Client: How does a binder grip a patch where greasy side chains sit among charged ones, and where any backbone group it strips of water needs a new partner? My target is a DUF427 domain-containing protein from Alphaproteobacteria.

The target sequence is: MQGGKQPGPDHPITLEPTNSKVIVRIGSTIVAESSDALLLRETSHQPVFYIPRSDVMMDCLKRSATRTHCPYKGDASYFSVDGGTKDIAWSYVDPFDHMNAIKAYLAFYPDRVDAIETVPM

The starting nanobody is: QVQLQESGGGLVQAGGSLRLSCAASGNVSRILESGWYRQAPGKEREFVASIYRNGITDYADSVKGRFTISRDNAKNTVYLQMNSLKPEDTAVYYCAVAVIVNVYNLGNFDYWGQGTQVTVSS

In silico complex, binder last:
């Protein structure tokens, strides 16, 4: 999608592959497991893992009606646990063009899942 | 560390086609973005095309519809198919890869090839 604020020295955004496998757990269920996650770093924010949709158990998730807007990334869609916790993950399905590297990836709230673990590779 | 080797450059008449290849070796699993840049004599290096790890592509306006970037993951090779070539496309073409994407800085590619000459005659 065209538009959006361009990140810059006053608001840097970087992406890098992880050296780790990332595992997201809810109860006894692994809802995501990926060696292909990207680590997003953004000014003043905690780093966030973005996980390819193919490494997420999408059948465990339900699309919610929640939407938010980031001036730098675009519009986020949200996902809830099917029959459980609301809005545990978000995704930019059609981000601004400068954020295309994370298009359709999912990110999870650490405080709304039971664990986000890293295993060194 | 990633090593890049370009091939496929040469001399071609206007209207012709070339396919450039960029073979990557070393720590290739870390690549987030692969791209092509070009530099004509006396000009600054300019963006041509890129492909992200997730398959998304981007093109300079001057090459849209004529050039196609693609990737063969089994061979760790990125291609630039160049069709309908014009004398203005004459340049040294450089392959480049990023293992960290900095979305506000165009020259933020981490590894660069040596370049391959493309010459388009009238």

Consultant: All structures and outcomes here are computational predictions, not measurements. Numbering is sequential along each chain, not by an antibody scheme.

At the outset, the binder's CDR3 pairs backbone to backbone with the target strand at Ile13 and Leu15. CDR1 lies near target Pro17, and CDR2 meets the helix carrying target Asn100 and Ala101. Each step is compared with the reference, the best design so far, and swaps carry forward only when I say so.

Client: What is your best estimate: does I56S with G107D strengthen, weaken or preserve binding?

Consultant: Weakens it greatly, by this estimate. Binder Ile56 in CDR2 rests against target Asn100 and Lys103, while Gly107 in CDR3 has no lasting contact. The variant has no reliable placement. Serine may give up useful packing, or aspartate may strain the loop, but the two cannot be separated.

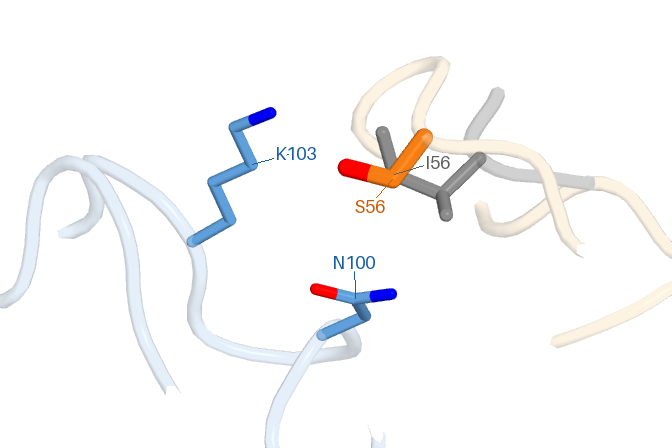
I56S beside target Asn100 and Lys103, with the old side chain gray, the new one orange and target residues blue. Dashes in these pictures mark polar contacts in a single prediction; the text counts only contacts that most of the models share.

Client: Can you tell me whether V99G improves or worsens binding?

Consultant: It is predicted to worsen it sharply. Binder Val99 in CDR3 only grazes target Leu15, Glu16 and Pro17, yet with glycine the model cannot settle on a complex. Such light contacts explain little; perhaps the branched valine braces a loop that glycine leaves too flexible.

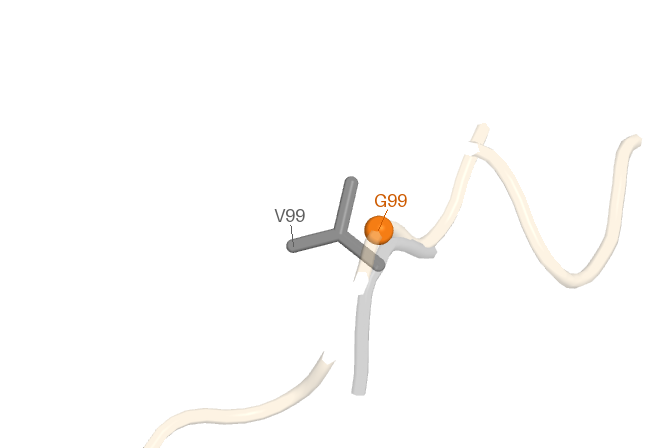
V99G laid onto the earlier design's pose, with no target residue near enough to draw.

Client: Is the variant with Y52K and I100M a gain or a loss, in your view?

Consultant: Seemingly a gain in predicted binding, and it becomes the reference. In CDR2, Lys52 leans on target Ala101 as tyrosine did. In CDR3, Met100 still brushes target Leu15 and Glu16, but no longer Thr14. Elsewhere, binder Asn54 picks up target Tyr105 and binder Leu106 picks up target His98, while binder Arg53 loses its salt bridge to target Asp36. The interface may be settling differently, though this step credits neither swap alone.

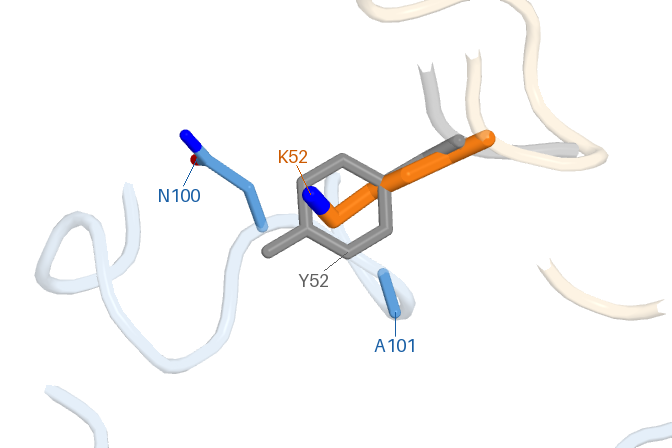
Y52K with target Asn100 and Ala101.

Client: Would you estimate that L32F with Y104G strengthens, weakens or preserves binding?

Consultant: Weakens it severely, on this prediction. Binder Leu32 in CDR1 sits against target Glu16 and Pro17, and Tyr104 in CDR3 covers target Pro7 and Gly8. No trustworthy pose remains. Phenylalanine could crowd the first spot, and glycine removes a ring from the second; either might be responsible.

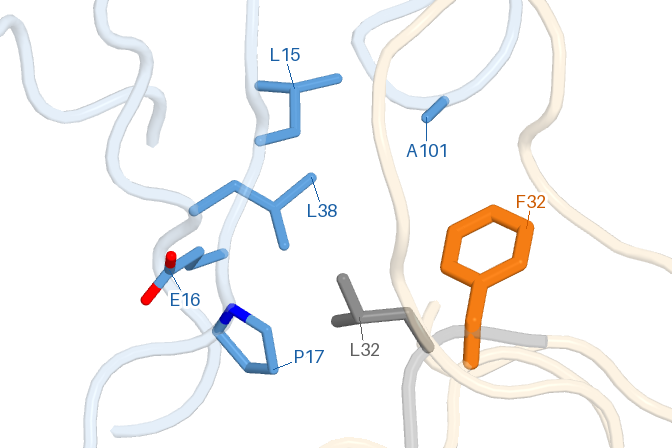
L32F among target Leu15, Glu16, Pro17, Leu38 and Ala101.

Client: Does V103I improve or worsen binding?

Consultant: Neither; the prediction looks neutral, so valine stays. At this CDR3 position, both residues touch target Pro7, Ile13, His98 and Met99 and keep the backbone hydrogen bond to Ile13. The extra carbon apparently reaches nothing new.

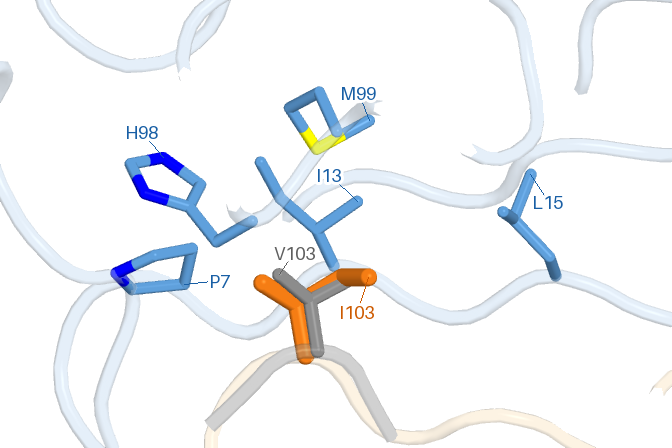
V103I among target Pro7, Ile13, Leu15, His98 and Met99.

Client: Would you call K52Y a gain or a loss?

Consultant: Seemingly a large loss in predicted binding. Binder Lys52 lies against target Ala101, and restoring tyrosine while keeping Met100 leaves no dependable pose. Lysine thus seems to matter in this background. The contacts don't say why, since tyrosine touches the same alanine in the starting design.

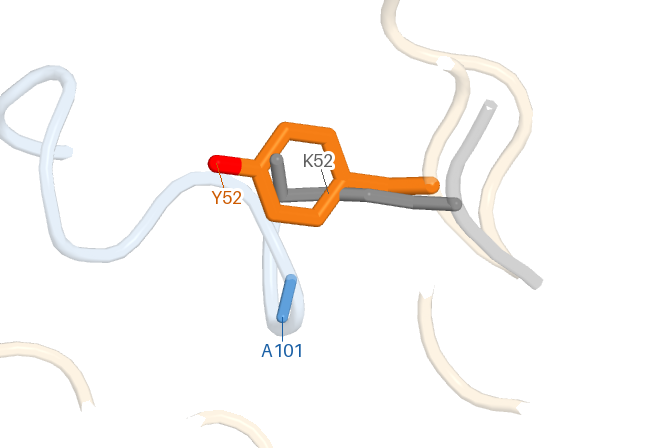
K52Y next to target Ala101.

Client: What is your estimate for V103F: stronger, weaker or preserved binding?

Consultant: Much stronger, by this estimate, and it becomes the reference. Binder Phe103 keeps all of valine's contacts, including the backbone bond, and adds target Thr14, Leu15 and Ala101. The ring probably fills a largely nonpolar hollow between strand and helix that valine and isoleucine only partly occupy.

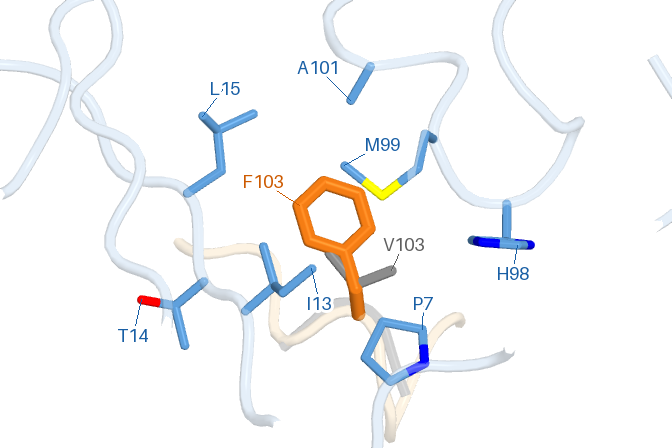
V103F among target Pro7, Ile13, Thr14, Leu15, His98, Met99 and Ala101.

Client: Can you say whether L32W improves or worsens binding?

Consultant: Worsens it badly, the model predicts. Binder Leu32 fits against target Glu16 and Pro17, whereas tryptophan yields no credible complex. Along with the earlier phenylalanine variant, which carried a second swap, this suggests little room for an aromatic ring.

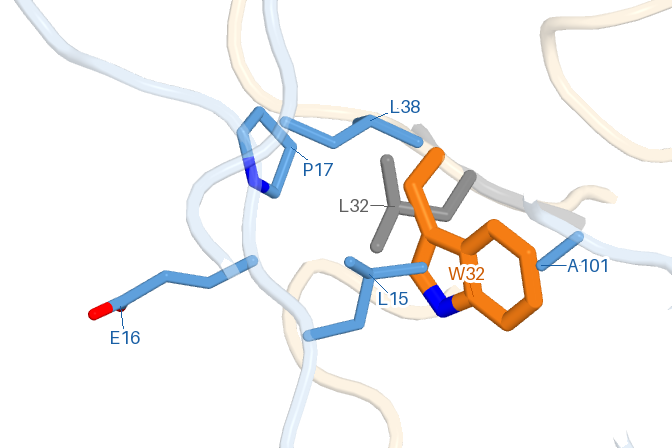
L32W among target Leu15, Glu16, Pro17, Leu38 and Ala101.

Client: In your view, is N54S a gain or a loss?

Consultant: Seemingly a heavy loss, as computed. Binder Asn54 in CDR2 hydrogen-bonds to the backbone of target Asn100 and rests on Tyr105. Serine holds no lasting contact. It is polar too, but probably too short to reach that backbone.

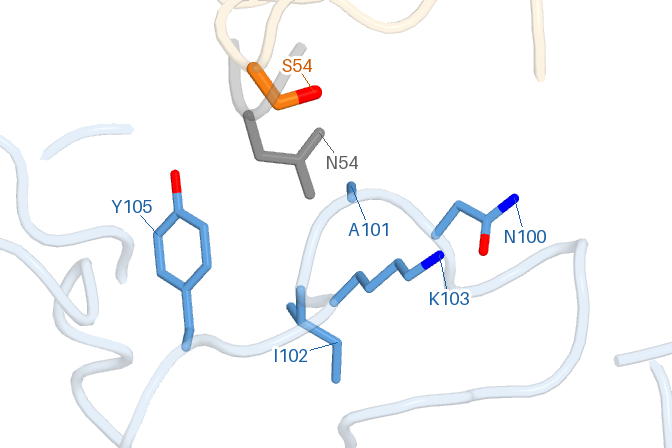
N54S near target Asn100, Ala101, Ile102, Lys103 and Tyr105.

Client: By your estimate, does R53S with V99D strengthen, weaken or preserve binding?

Consultant: Weakens it greatly, by this estimate. Binder Arg53 in CDR2 skims target Pro17, Asp36, Leu38 and Tyr105, and binder Val99 skims target Glu16 and Pro17. The variant finds no convincing pose. Removing a positive charge and adding a negative one near two target carboxylates could be costly, as could losing valine's support, but neither swap is isolated.

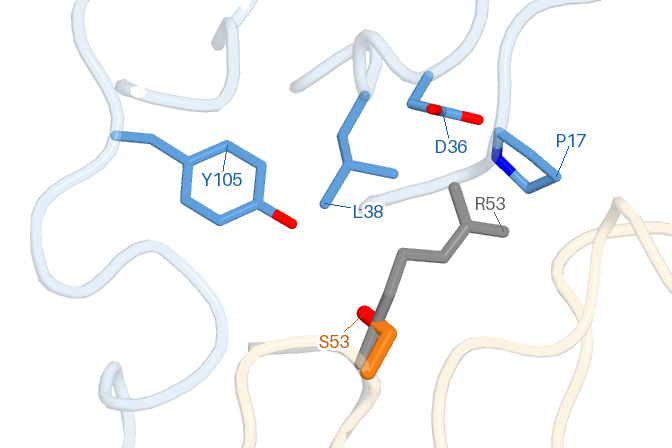
R53S laid onto the earlier design's pose, with target Pro17, Asp36, Leu38 and Tyr105.

Client: Can you tell me whether Y104F improves or worsens binding to the target?

Consultant: Neither; it is predicted to be neutral, and tyrosine stays. The binder's ring keeps target Gly8 and trades Pro7 for Pro12. The hydroxyl seems dispensable, with either ring able to lie along this proline-rich loop.

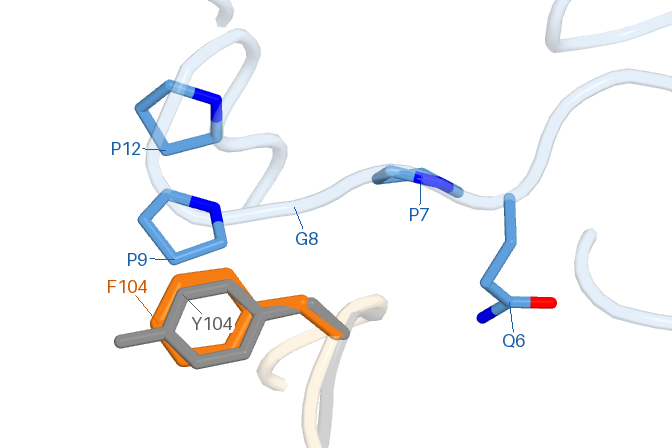
Y104F beside target Gln6, Pro7, Gly8, Pro9 and Pro12.

Client: Is N54H with N102D a gain or a loss?

Consultant: Seemingly a loss in predicted binding. Binder His54 keeps the bond to target Asn100's backbone and the Tyr105 contact, and adds Ala101. In CDR3, Asp102 presses on target Thr14, where asparagine only brushed Ile13 and Thr14. Binder Met100 loses its packing against target Glu16. The contacts give no clear cause; histidine's bulk or the cost of partly burying aspartate could contribute.

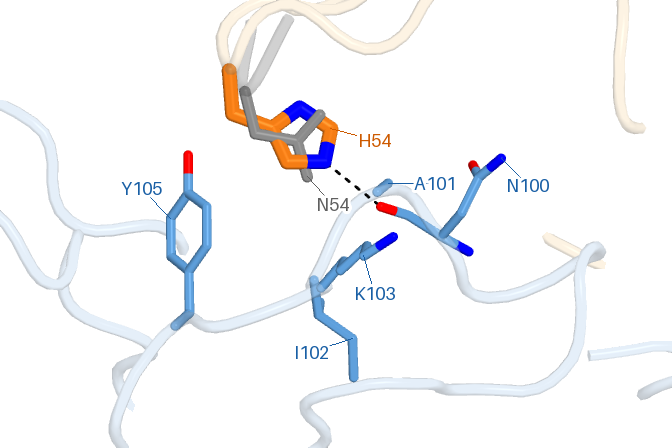
N54H near target Asn100, Ala101, Ile102, Lys103 and Tyr105.

Client: Would you expect F103S to strengthen, weaken or preserve binding?

Consultant: I expect it to weaken binding greatly. Binder Ser103 retains target Pro7 and Ile13 and the backbone pairing, and even adds a hydrogen bond to Ile13's backbone. It and binder Tyr104 also reach target Pro12. But the ring's contacts with target Thr14, Leu15, His98, Met99 and Ala101 vanish. A new hydrogen bond apparently cannot pay for emptying the hollow.

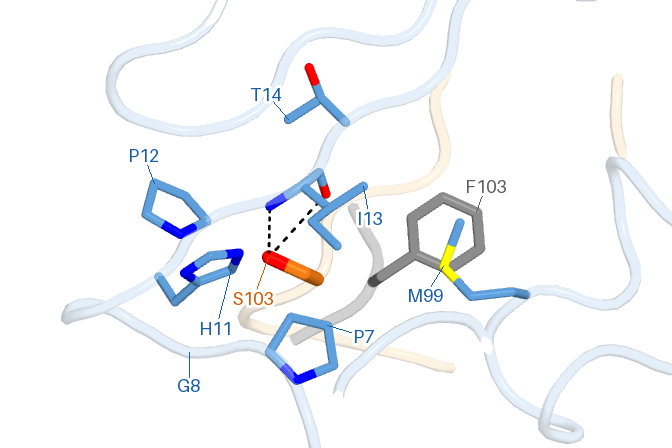
F103S among target Pro7, Gly8, His11, Pro12, Ile13, Thr14 and Met99.

Client: Can you tell me whether V101I improves or worsens binding?

Consultant: Improves it, according to the prediction, and it becomes the reference. In CDR3, Ile101 keeps valine's backbone bond with target Leu15, while binder Lys52 gains a hydrogen bond to target Asn100. Valine and isoleucine are both beta-branched, which suits strand pairing. The larger one may subtly adjust the fit, though it makes no new contact itself.

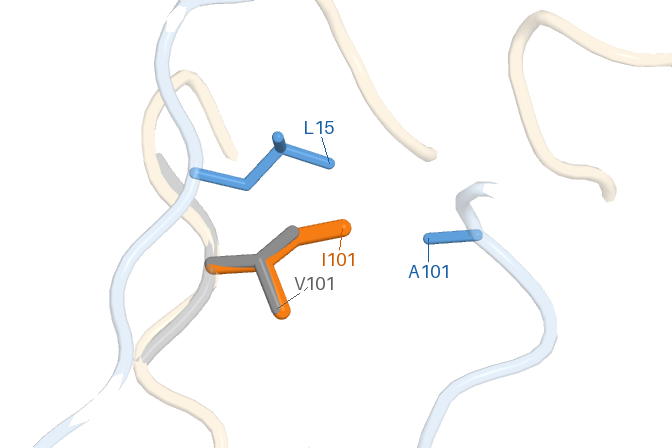
V101I with target Leu15 and Ala101.

Client: Do you see K52R as a gain or a loss?

Consultant: Seemingly a large loss, as modelled. Like lysine, binder Arg52 hydrogen-bonds to target Asn100 and touches Ala101, so the contacts don't account for it. Positive charge alone is evidently not enough.

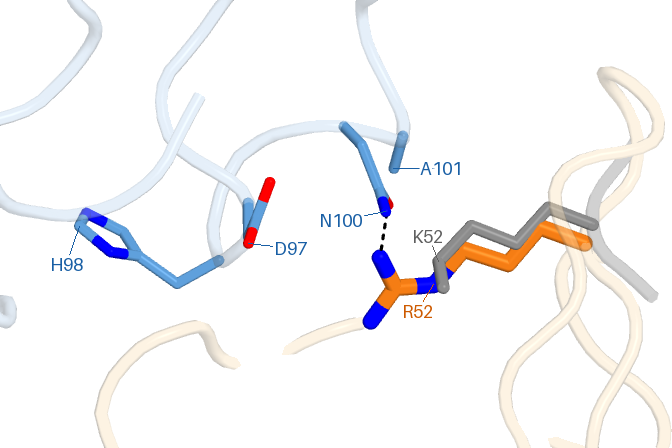
K52R near target Asp97, His98, Asn100 and Ala101.

Client: What is your estimate for K52Y with G107N: is binding strengthened, weakened or preserved?

Consultant: Preserved, by this estimate, so the reference stands. Binder Tyr52 replaces the hydrogen bond to target Asn100 with packing, and keeps Ala101. Binder Asn107, like glycine, has no lasting contact, while binder Leu32 and Ile101 now press on target Leu15. Tyrosine fared far worse earlier, so its effect seems to depend on context: the binder's Phe103, Ile101 or Asn107 could make the difference.

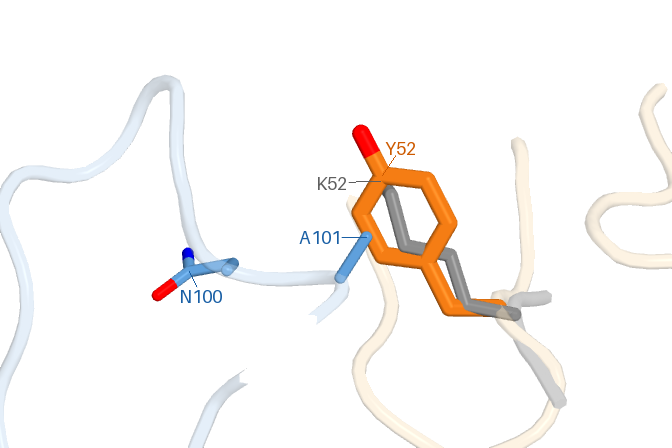
K52Y with target Asn100 and Ala101.

Client: Does N54M improve or worsen binding?

Consultant: Worsens it sharply, in the prediction. Binder Asn54 bonds to the backbone of both Asn100 and Ala101 on the target. Methionine keeps only the contact with target Tyr105, though binder Lys52 adds packing on Asn100. As with serine, losing the backbone bonding is the likely cost.

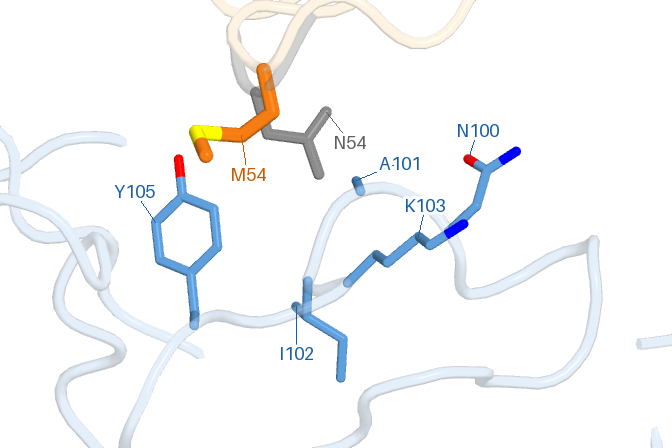
N54M near target Asn100, Ala101, Ile102, Lys103 and Tyr105.

Client: Would you judge R30Q with R53G a gain or a loss?

Consultant: Seemingly a loss in predicted binding. In CDR1, Gln30 keeps arginine's contact with target Pro17 but loses the hydrogen bond to Asn19. Binder Gly53 gives up target Leu38 and merely grazes Tyr105. Both swaps shorten the reach and remove a positive charge, so either could be responsible.

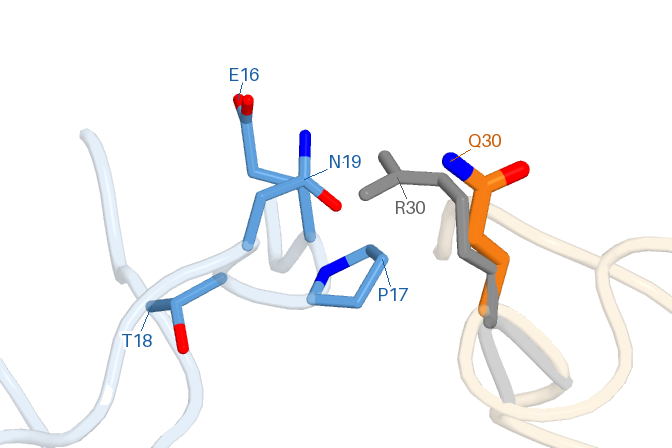
R30Q beside target Glu16, Pro17, Thr18 and Asn19.

Client: Which design comes out best overall?

Consultant: The one carrying Y52K, I100M, V101I and V103F. It is predicted to bind far better than the start, with a confidently modelled interface.

Its sequence is: QVQLQESGGGLVQAGGSLRLSCAASGNVSRILESGWYRQAPGKEREFVASIKRNGITDYADSVKGRFTISRDNAKNTVYLQMNSLKPEDTAVYYCAVAVMINFYNLGNFDYWGQGTQVTVSS

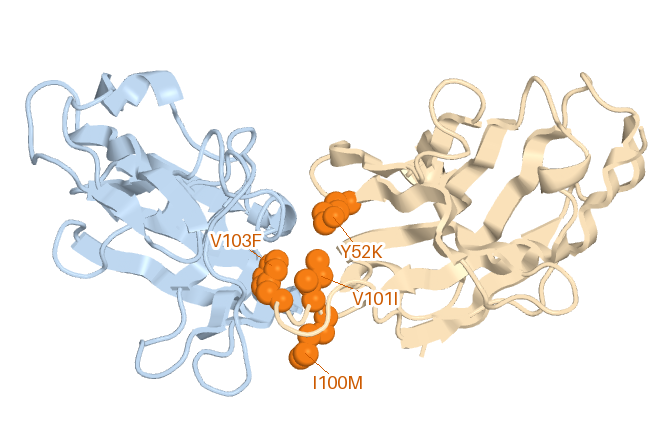
The final complex, with the target pale blue, the binder pale orange and side chains that differ from the start as orange spheres.

Client: So what does this target want from a binder?

Consultant: The predictions favor a CDR3 that pairs with the backbone of target Ile13 and Leu15, with isoleucine at binder 101 and, above all, phenylalanine at binder 103 filling the space between strand and helix. Either tyrosine or phenylalanine at binder 104 suits the target's proline-rich loop.

In CDR2, they favor Asn54, bonding to the backbone of target Asn100 and Ala101, and Lys52 beside it, with tyrosine tolerated only in some backgrounds. In CDR1, they favor a modestly sized Leu32 against target Glu16 and Pro17. The case for keeping binder Arg30, Arg53 and Ile56 rests only on paired swaps.

On the binder, they argue against tryptophan at 32, arginine at 52, serine or methionine at 54, glycine at 99 and serine at 103. Added aspartates also look risky, though none appears alone.